Scientist: The target is a histidine kinase from Bacteroidota: MSNPQWHIGCSGFHYKEWKEIFYPKGLPQRLWLDHYCKHFNTLELNVTFYRFPQLSFLLNWYQKTPANFSFAVKAPRLITHYKKFKAVESPLGDFYATIQEGLKEKLGCVLFQLPAQIHFSEEVLQKIVQHLNPAFVNVVEFRHSSWWQMKVRDTLSRHNISFCGISHPLLPDDVVVNTETVYYRFHGVPHLYYSVYNDSFLQLVVNAIQKAKQAKQIFIYFNNTAQTAAIQNAQYVQQLLTS

The starting minibinder is: MHSLDELKPELRKILEALGDEDPEMVLLVMEKQFKDFMKRRRGEGARDRMTEEEYREFMKEYPEFAEYFAKGQ

The predicted pose of the binder on its target:
Amino acid sequence: MSNPQWHIGCSGFHYKEWKEIFYPKGLPQRLWLDHYCKHFNTLELNVTFYRFPQLSFLLNWYQKTPANFSFAVKAPRLITHYKKFKAVESPLGDFYATIQEGLKEKLGCVLFQLPAQIHFSEEVLQKIVQHLNPAFVNVVEFRHSSWWQMKVRDTLSRHNISFCGISHPLLPDDVVVNTETVYYRFHGVPHLYYSVYNDSFLQLVVNAIQKAKQAKQIFIYFNNTAQTAAIQNAQYVQQLLTS
Amino acid sequence: MHSLDELKPELRKILEALGDEDPEMVLLVMEKQFKDFMKRRRGEGARDRMTEEEYREFMKEYPEFAEYFAKGQ
Repeated sequence: MSNPQWHIGCSGFHYKEWKEIFYPKGLPQRLWLDHYCKHFNTLELNVTFYRFPQLSFLLNWYQKTPANFSFAVKAPRLITHYKKFKAVESPLGDFYATIQEGLKEKLGCVLFQLPAQIHFSEEVLQKIVQHLNPAFVNVVEFRHSSWWQMKVRDTLSRHNISFCGISHPLLPDDVVVNTETVYYRFHGVPHLYYSVYNDSFLQLVVNAIQKAKQAKQIFIYFNNTAQTAAIQNAQYVQQLLTS
Repeated sequence: MHSLDELKPELRKILEALGDEDPEMVLLVMEKQFKDFMKRRRGEGARDRMTEEEYREFMKEYPEFAEYFAKGQ
């Protein structure tokens, strides 16, 4: 068995709070992605949640990143929050086509975050399975604890949809390995978006993933980006993996 | 504004103006933390209303919410 591929980075990168801490003083914003790529091998695109991705922006990011760089792309809120997977065939098809054309072989995962108001139901689970295109590496992030059950993990596994693990003040923090792709997001606990994770917790998460022998690729994204905690925590996880 | 009924609508308005990805999750986190804070100070069955001093202490313990309310000014 070959060693799994680890993709460690942040959710977004365009943060003014990172100036003079992560981004050197005076570095123009147009060079922030170049600087980010010197430190991380992956990025979770979160701007795509708010605005449908423009092909030209994706092509520009493709050109500016190293050959082995990967992107996770967060699906538009139109699909997950406004329409809630009802009558989404057209916008979802357009979304998949655009990100595939723009990011090509650098496209890693496609992240579908559900809102907290959507509790587990068999009906919603089947809508997810029916709509997600299996040609892509699909990941679903649930925001209600009712989804943490074996039936959900098994159903998603049968359709090669990864259950996103999460560190969040209101949710279970289990590492979930239900496919060959592991995806884990750190949102900041106990202080949402602000907390710096202690080393022992990060080590527990990494160790749990390493014990999952079927994992072939791992995506870890730090969303504790309100200050610079995400940078510190992502770099610590990279250090754990390079010894 | 020292009750959940006062803080939640104000925070929702601020989060929506800032374009937060999931305002409802932030509100739920604040609600839990507000209730946990009041329980620690006053015990089981604590009221949903803080004194001025409790409000200052809450915002000091949870600077993320102090930051949100400052940005909404």

Colleague: The structures and outcomes we discuss are computed predictions, plausible but unconfirmed by measurement.

Scientist: Is the binder's L28F variant going to bind the target worse?

Colleague: Yes, it's predicted to bind worse than the starting design, our reference. L28, in binder helix 2, only brushes target A116 and L170. With phenylalanine there, the binder has no reliable placement on the target. The larger, rigid ring may not fit at this edge of the interface.

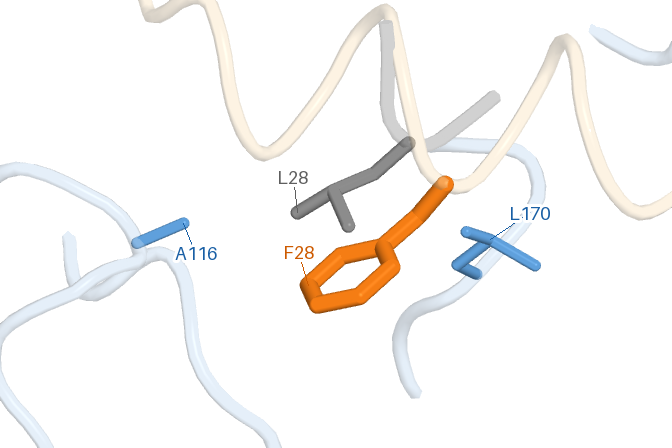
L28F beside target A116 and L170, with the old side chain gray, the new one orange and target residues blue. These views use one predicted model apiece and draw its polar contacts as dashes; a bond that most other predictions lack is treated as absent in the text.

Scientist: What verdict would you give Y62L for binding the target?

Colleague: Unfavourable; predicted binding goes down. Y62, in a binder loop, rests against target H191, and the leucine design has no dependable bound arrangement. A flat aromatic ring probably supports that histidine better than a branched aliphatic side chain does.

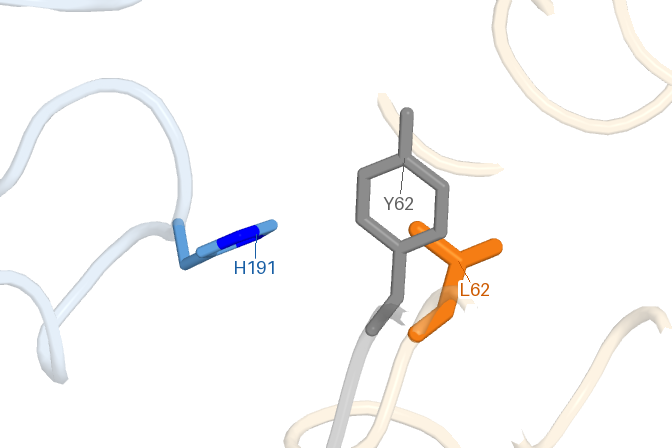
Y62L near target H191.

Scientist: Should E64L be avoided?

Colleague: Yes, modelled binding drops. E64, in binder helix 4, hydrogen-bonds to target H191 and lies against H191 and Y194. Leucine's side chain cannot hydrogen-bond, which may be why the docking becomes uncertain.

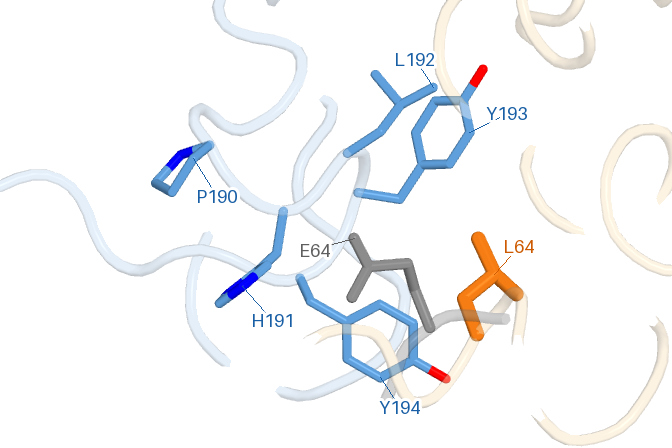
E64L with target residues P190 through Y194.

Scientist: Is E64N going to bind worse?

Colleague: No, it's predicted to bind far better, and it becomes the reference. Asparagine stays against target H191 and Y194, but hydrogen-bonds to the L192 backbone in place of H191. Binder P63 also settles against H191. The shorter, neutral amide seems to let this end of helix 4 fit the target loop more closely.

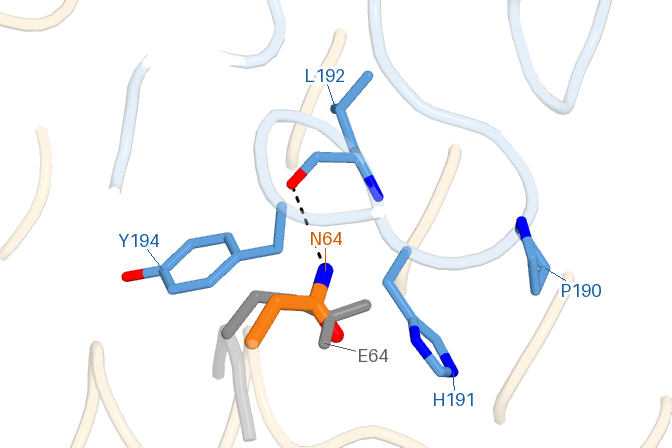
E64N with target P190, H191, L192 and Y194.

Scientist: With N64 carried forward, what's your verdict on D22Y?

Colleague: Very unfavourable; predicted binding falls sharply. In the reference, binder loop residue D22 makes only glancing contact with target H81, Q113, P115, A116 and R143. Tyrosine leaves no trustworthy model of the complex. It may be too bulky, and it removes a negative charge near positive R143.

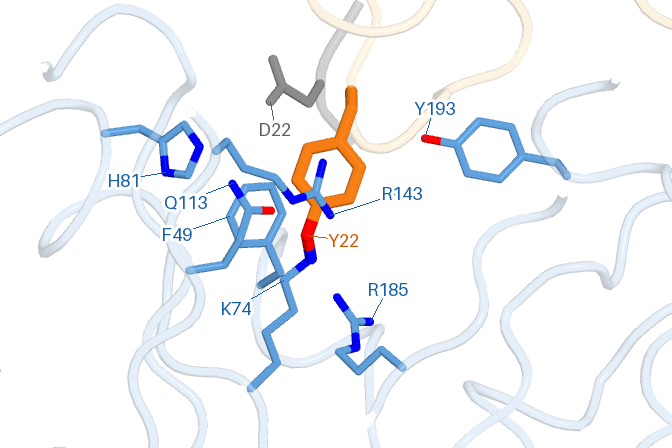
D22Y among target residues including K74, H81, Q113 and R143.

Scientist: Should E67Q be avoided?

Colleague: Yes, binding is expected to drop. E67, in binder helix 4, leans on target Y194 and hydrogen-bonds to it. Glutamine merely grazes Y194, A226 and Q227, although binder P63 gains contact with Y194. The carboxylate may be the better hydrogen-bond acceptor for that tyrosine.

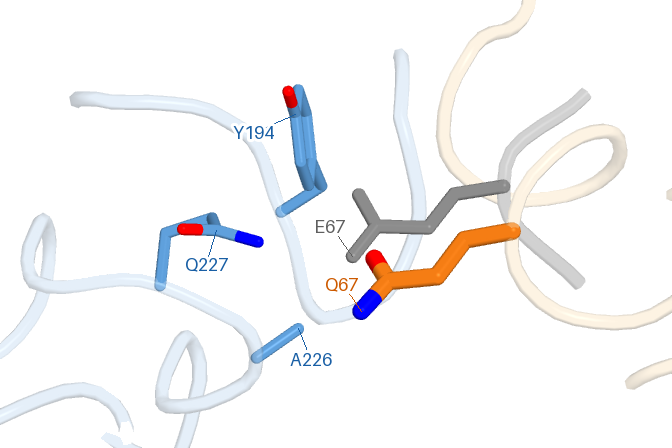
E67Q near target Y194, A226 and Q227.

Scientist: Is E67A going to bind worse?

Colleague: No, about equally in the prediction, so the reference keeps E67. Alanine gives up the hydrogen bond but still sits against target Y194. That qualifies the explanation for glutamine: staying in contact with the tyrosine seems to matter more than bonding to it.

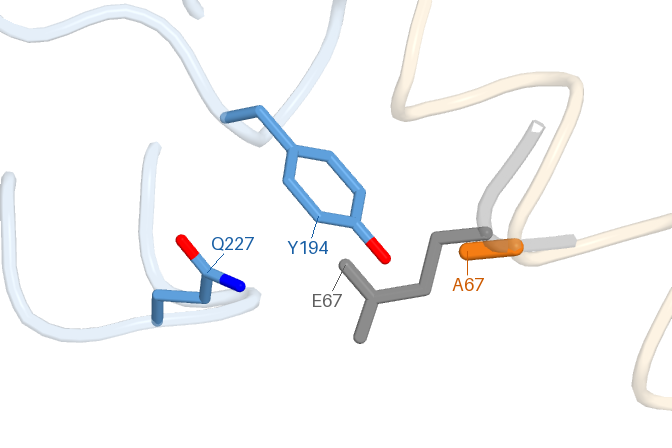
E67A beside target Y194 and Q227.

Scientist: What verdict would you give Y68W?

Colleague: Favourable; predicted binding goes up, and this design is the new reference. Y68, in binder helix 4, scarcely reaches target Y193, whereas tryptophan lies against both Y193 and Y194. Its broader double ring probably covers aromatic surface that tyrosine leaves exposed.

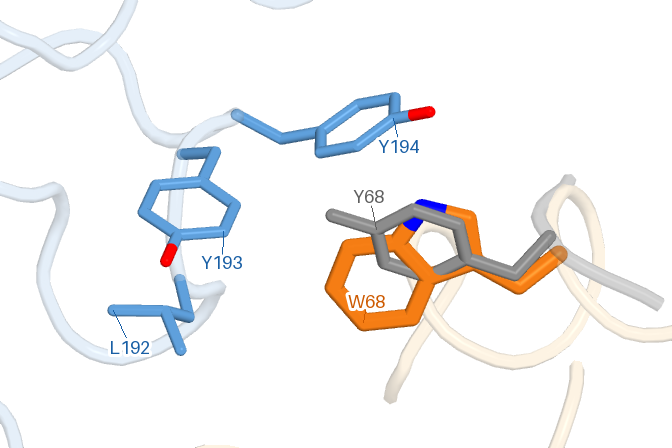
Y68W with target L192, Y193 and Y194.

Scientist: On top of E64N/Y68W, should E67F be avoided?

Colleague: Yes, computed binding drops. In this reference, binder E67 rests on target Y194 and hydrogen-bonds to Y194 and Q227. Phenylalanine only skims target E17 and Q227, while binder P63 picks up contact with Y194. As with glutamine, position 67 loses its packing against Y194, which may account for the decline.

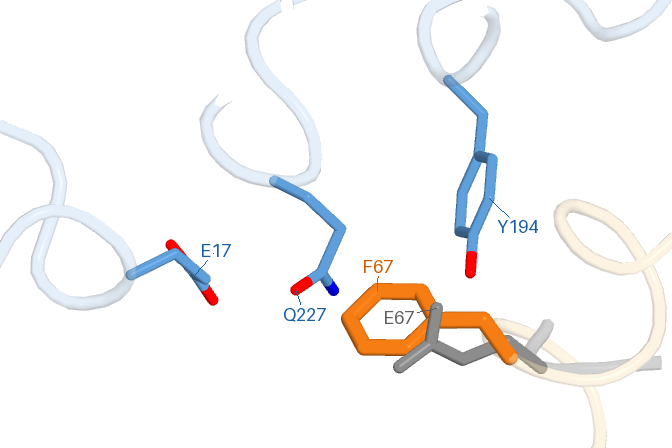
E67F near target E17, Y194 and Q227.

Scientist: Is the K35R variant going to bind worse?

Colleague: No, it's expected to bind about equally, and the reference stays. Neither lysine nor arginine makes lasting contact with the target from this spot in binder helix 2. The replacement also keeps the positive charge, so the target probably sees little difference.

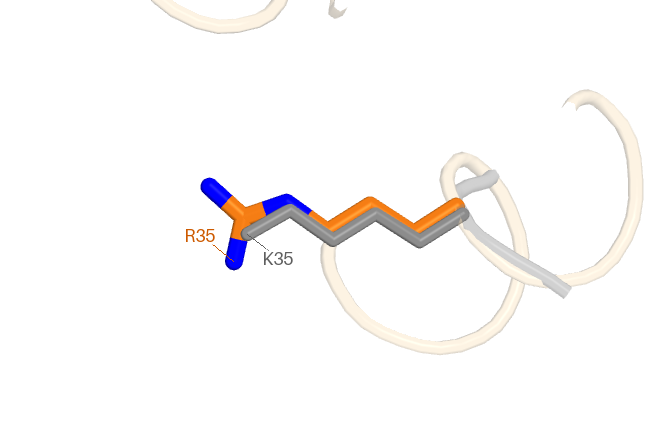
K35R on the binder, with no target residue close enough to show.

Scientist: How would you judge G19F?

Colleague: Strongly unfavourable; predicted binding goes far down. The backbone of binder loop residue G19 hydrogen-bonds to target Y50, and the phenylalanine design cannot be placed with any certainty. Glycine allows backbone shapes that other residues resist, so a bulky replacement may distort the loop.

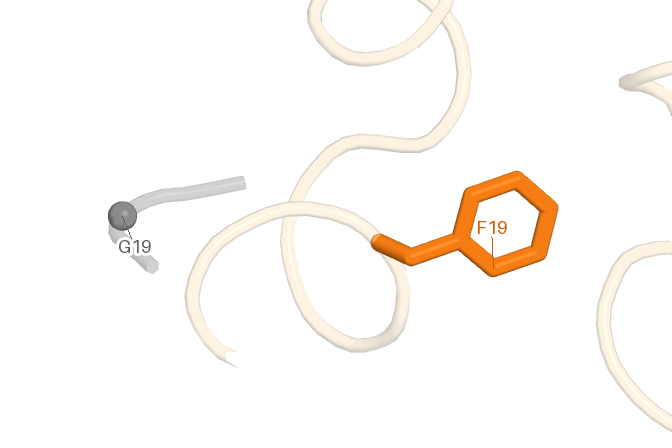
G19F, with the variant laid onto the earlier design's pose.

Scientist: Should M25D be avoided?

Colleague: Not necessarily; it's predicted to be neutral, though the reference keeps methionine. M25, in binder helix 2, nestles against target R143, H168, L170 and L171. Aspartate instead forms a salt bridge with R143 and hydrogen bonds to H168 and Y193. This patch offers both greasy and polar partners, and the new bonds apparently offset the lost packing.

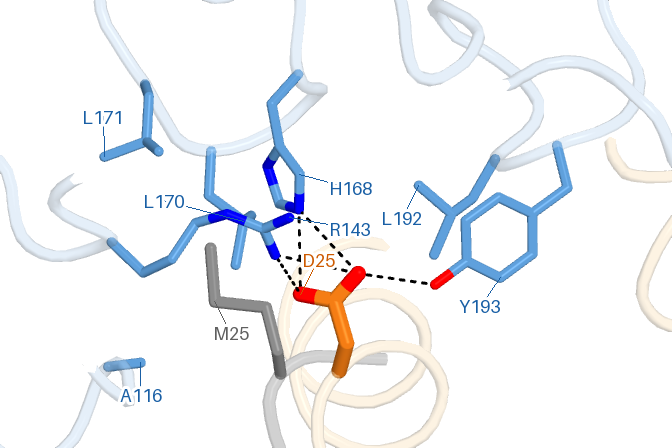
M25D among target residues including R143, H168, L170, L171 and Y193.

Scientist: Is N64E, which restores the starting residue, going to bind worse?

Colleague: Yes, far worse by prediction, so N64 stays. Glutamate hydrogen-bonds to target H191 again and loses the bond to the L192 backbone. H191 also loses its backbone hydrogen bond from binder E61 and its contact with binder P63. That suggests asparagine helps seat this whole stretch of the binder.

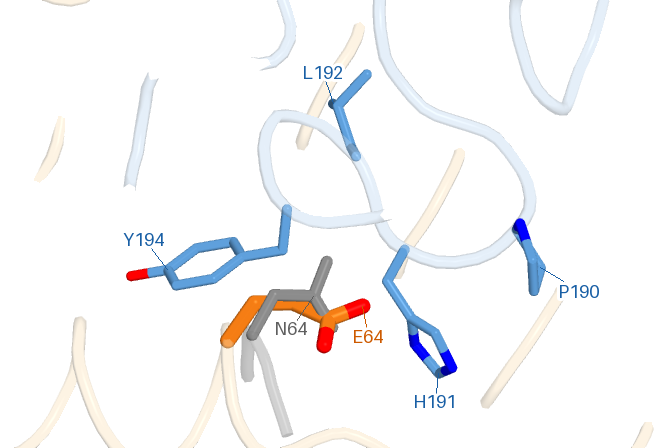
N64E with target P190, H191, L192 and Y194.

Scientist: What's your verdict on W68L?

Colleague: Unfavourable; modelled binding goes down. Binder W68 spans target Y193 and Y194, while leucine holds no consistent contact. Elsewhere, binder D20 comes to rest on Y193 and binder K71 forms a salt bridge with target E17, evidently without making up the loss. Being hydrophobic seems insufficient here without tryptophan's reach.

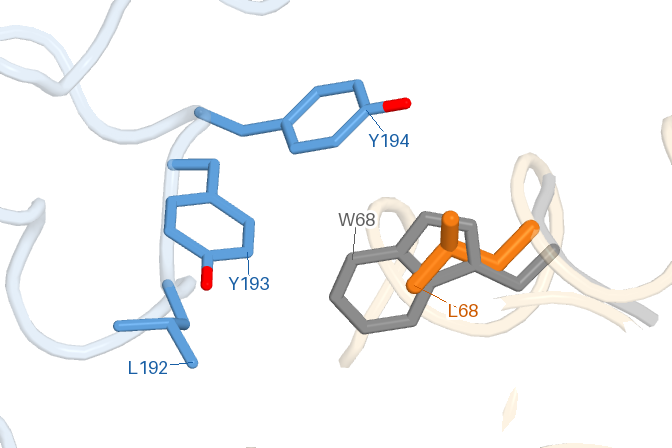
W68L beside target L192, Y193 and Y194.

Scientist: Should D22I be avoided?

Colleague: Yes, predicted binding drops steeply. Binder D22 now lightly touches target P115, A116 and Q117, and isoleucine yields no convincing docked structure. Such faint contacts don't explain so large a loss. Since tyrosine fares similarly, this loop position may need a small, polar or acidic residue.

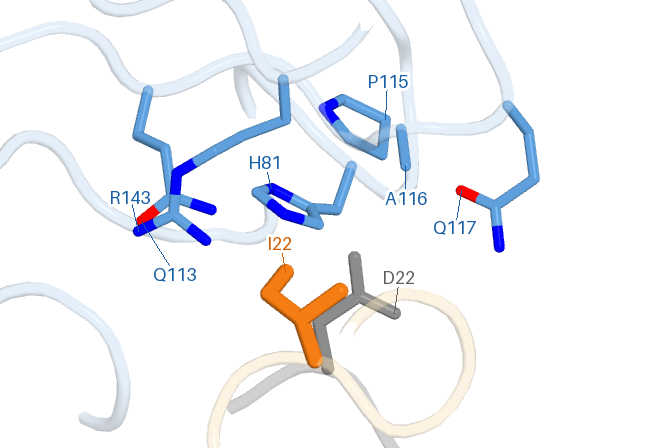
D22I among target H81, Q113, P115, A116, Q117 and R143.

Scientist: Is V29S going to bind worse?

Colleague: Yes, it's predicted to bind much worse. V29, in binder helix 2, presses against target P169 and L170, and serine keeps only L170. Binder D22 gains a salt bridge with target R143, but that doesn't rescue the design. A small polar side chain is probably a poor cover for this nonpolar patch.

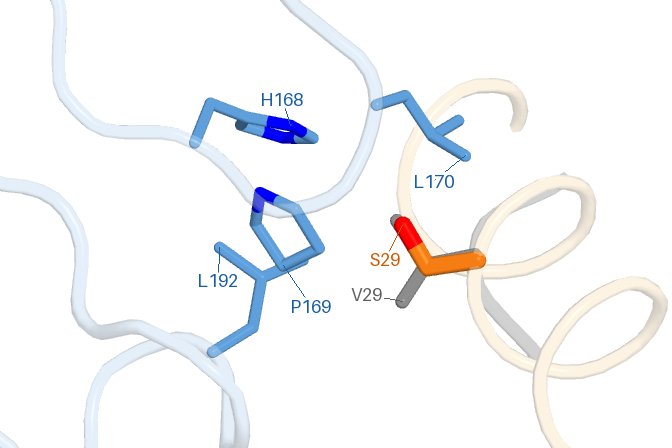
V29S with target H168, P169, L170 and L192.

Scientist: What verdict would you give D20V?

Colleague: Favourable; expected binding goes up, making this the reference. In the binder loop, D20 hydrogen-bonds to target Y193, whereas valine packs against it. Neighbouring binder E21 gains packing and a backbone hydrogen bond with Y193, plus a hydrogen bond to target N223. In exchange, binder G19 and E21 lose their backbone bonds to target Y50, and E21 leaves target F49. The benefit may come from the loop's shift toward Y193 as well as from valine itself.

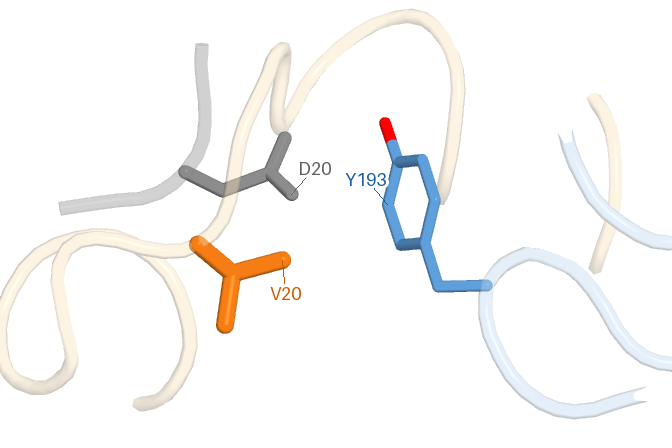
D20V beside target Y193.

Scientist: Which design comes out best overall?

Colleague: D20V/E64N/Y68W, which is predicted to bind far better than the start and has a confidently modelled interface. Its sequence is: MHSLDELKPELRKILEALGVEDPEMVLLVMEKQFKDFMKRRRGEGARDRMTEEEYREFMKEYPNFAEWFAKGQ

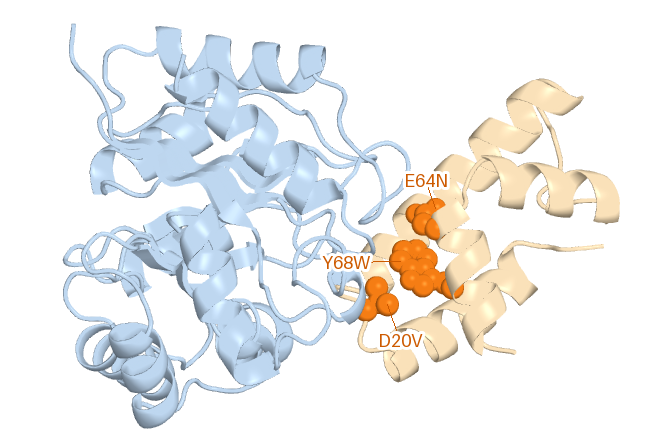
The whole final complex, with the target pale blue, the binder pale orange and the side chains of D20V/E64N/Y68W as orange spheres.

Scientist: So what does this target want from a binder?

Colleague: The predictions favour a close fit along the target loop from P190 to Y194. On the binder, that means asparagine at 64 to reach the loop's backbone, tyrosine at 62 against H191, tryptophan at 68 across Y193 and Y194, and valine at 20 against Y193. Position 67 accepts glutamate or alanine, both of which stay on Y194.

Binder helix 2 covers the target patch around P169 and L170, where nonpolar valine is favoured at 29, while 25 can use either methionine's packing or aspartate's polar bonds. Acidic loop residues match the target's positive charges: in the final model, binder E21 pairs with K74 and R143, and binder D22 pairs with R143 and hydrogen-bonds to Q113.

The predictions argue against phenylalanine at binder positions 19, 28 or 67, tyrosine or isoleucine at 22, serine at 29, leucine at 62, 64 or 68, glutamate at 64 and glutamine at 67. Added bulk appears to help where it meets a matching surface, as at 68, while at 64 the shorter polar side chain is favoured.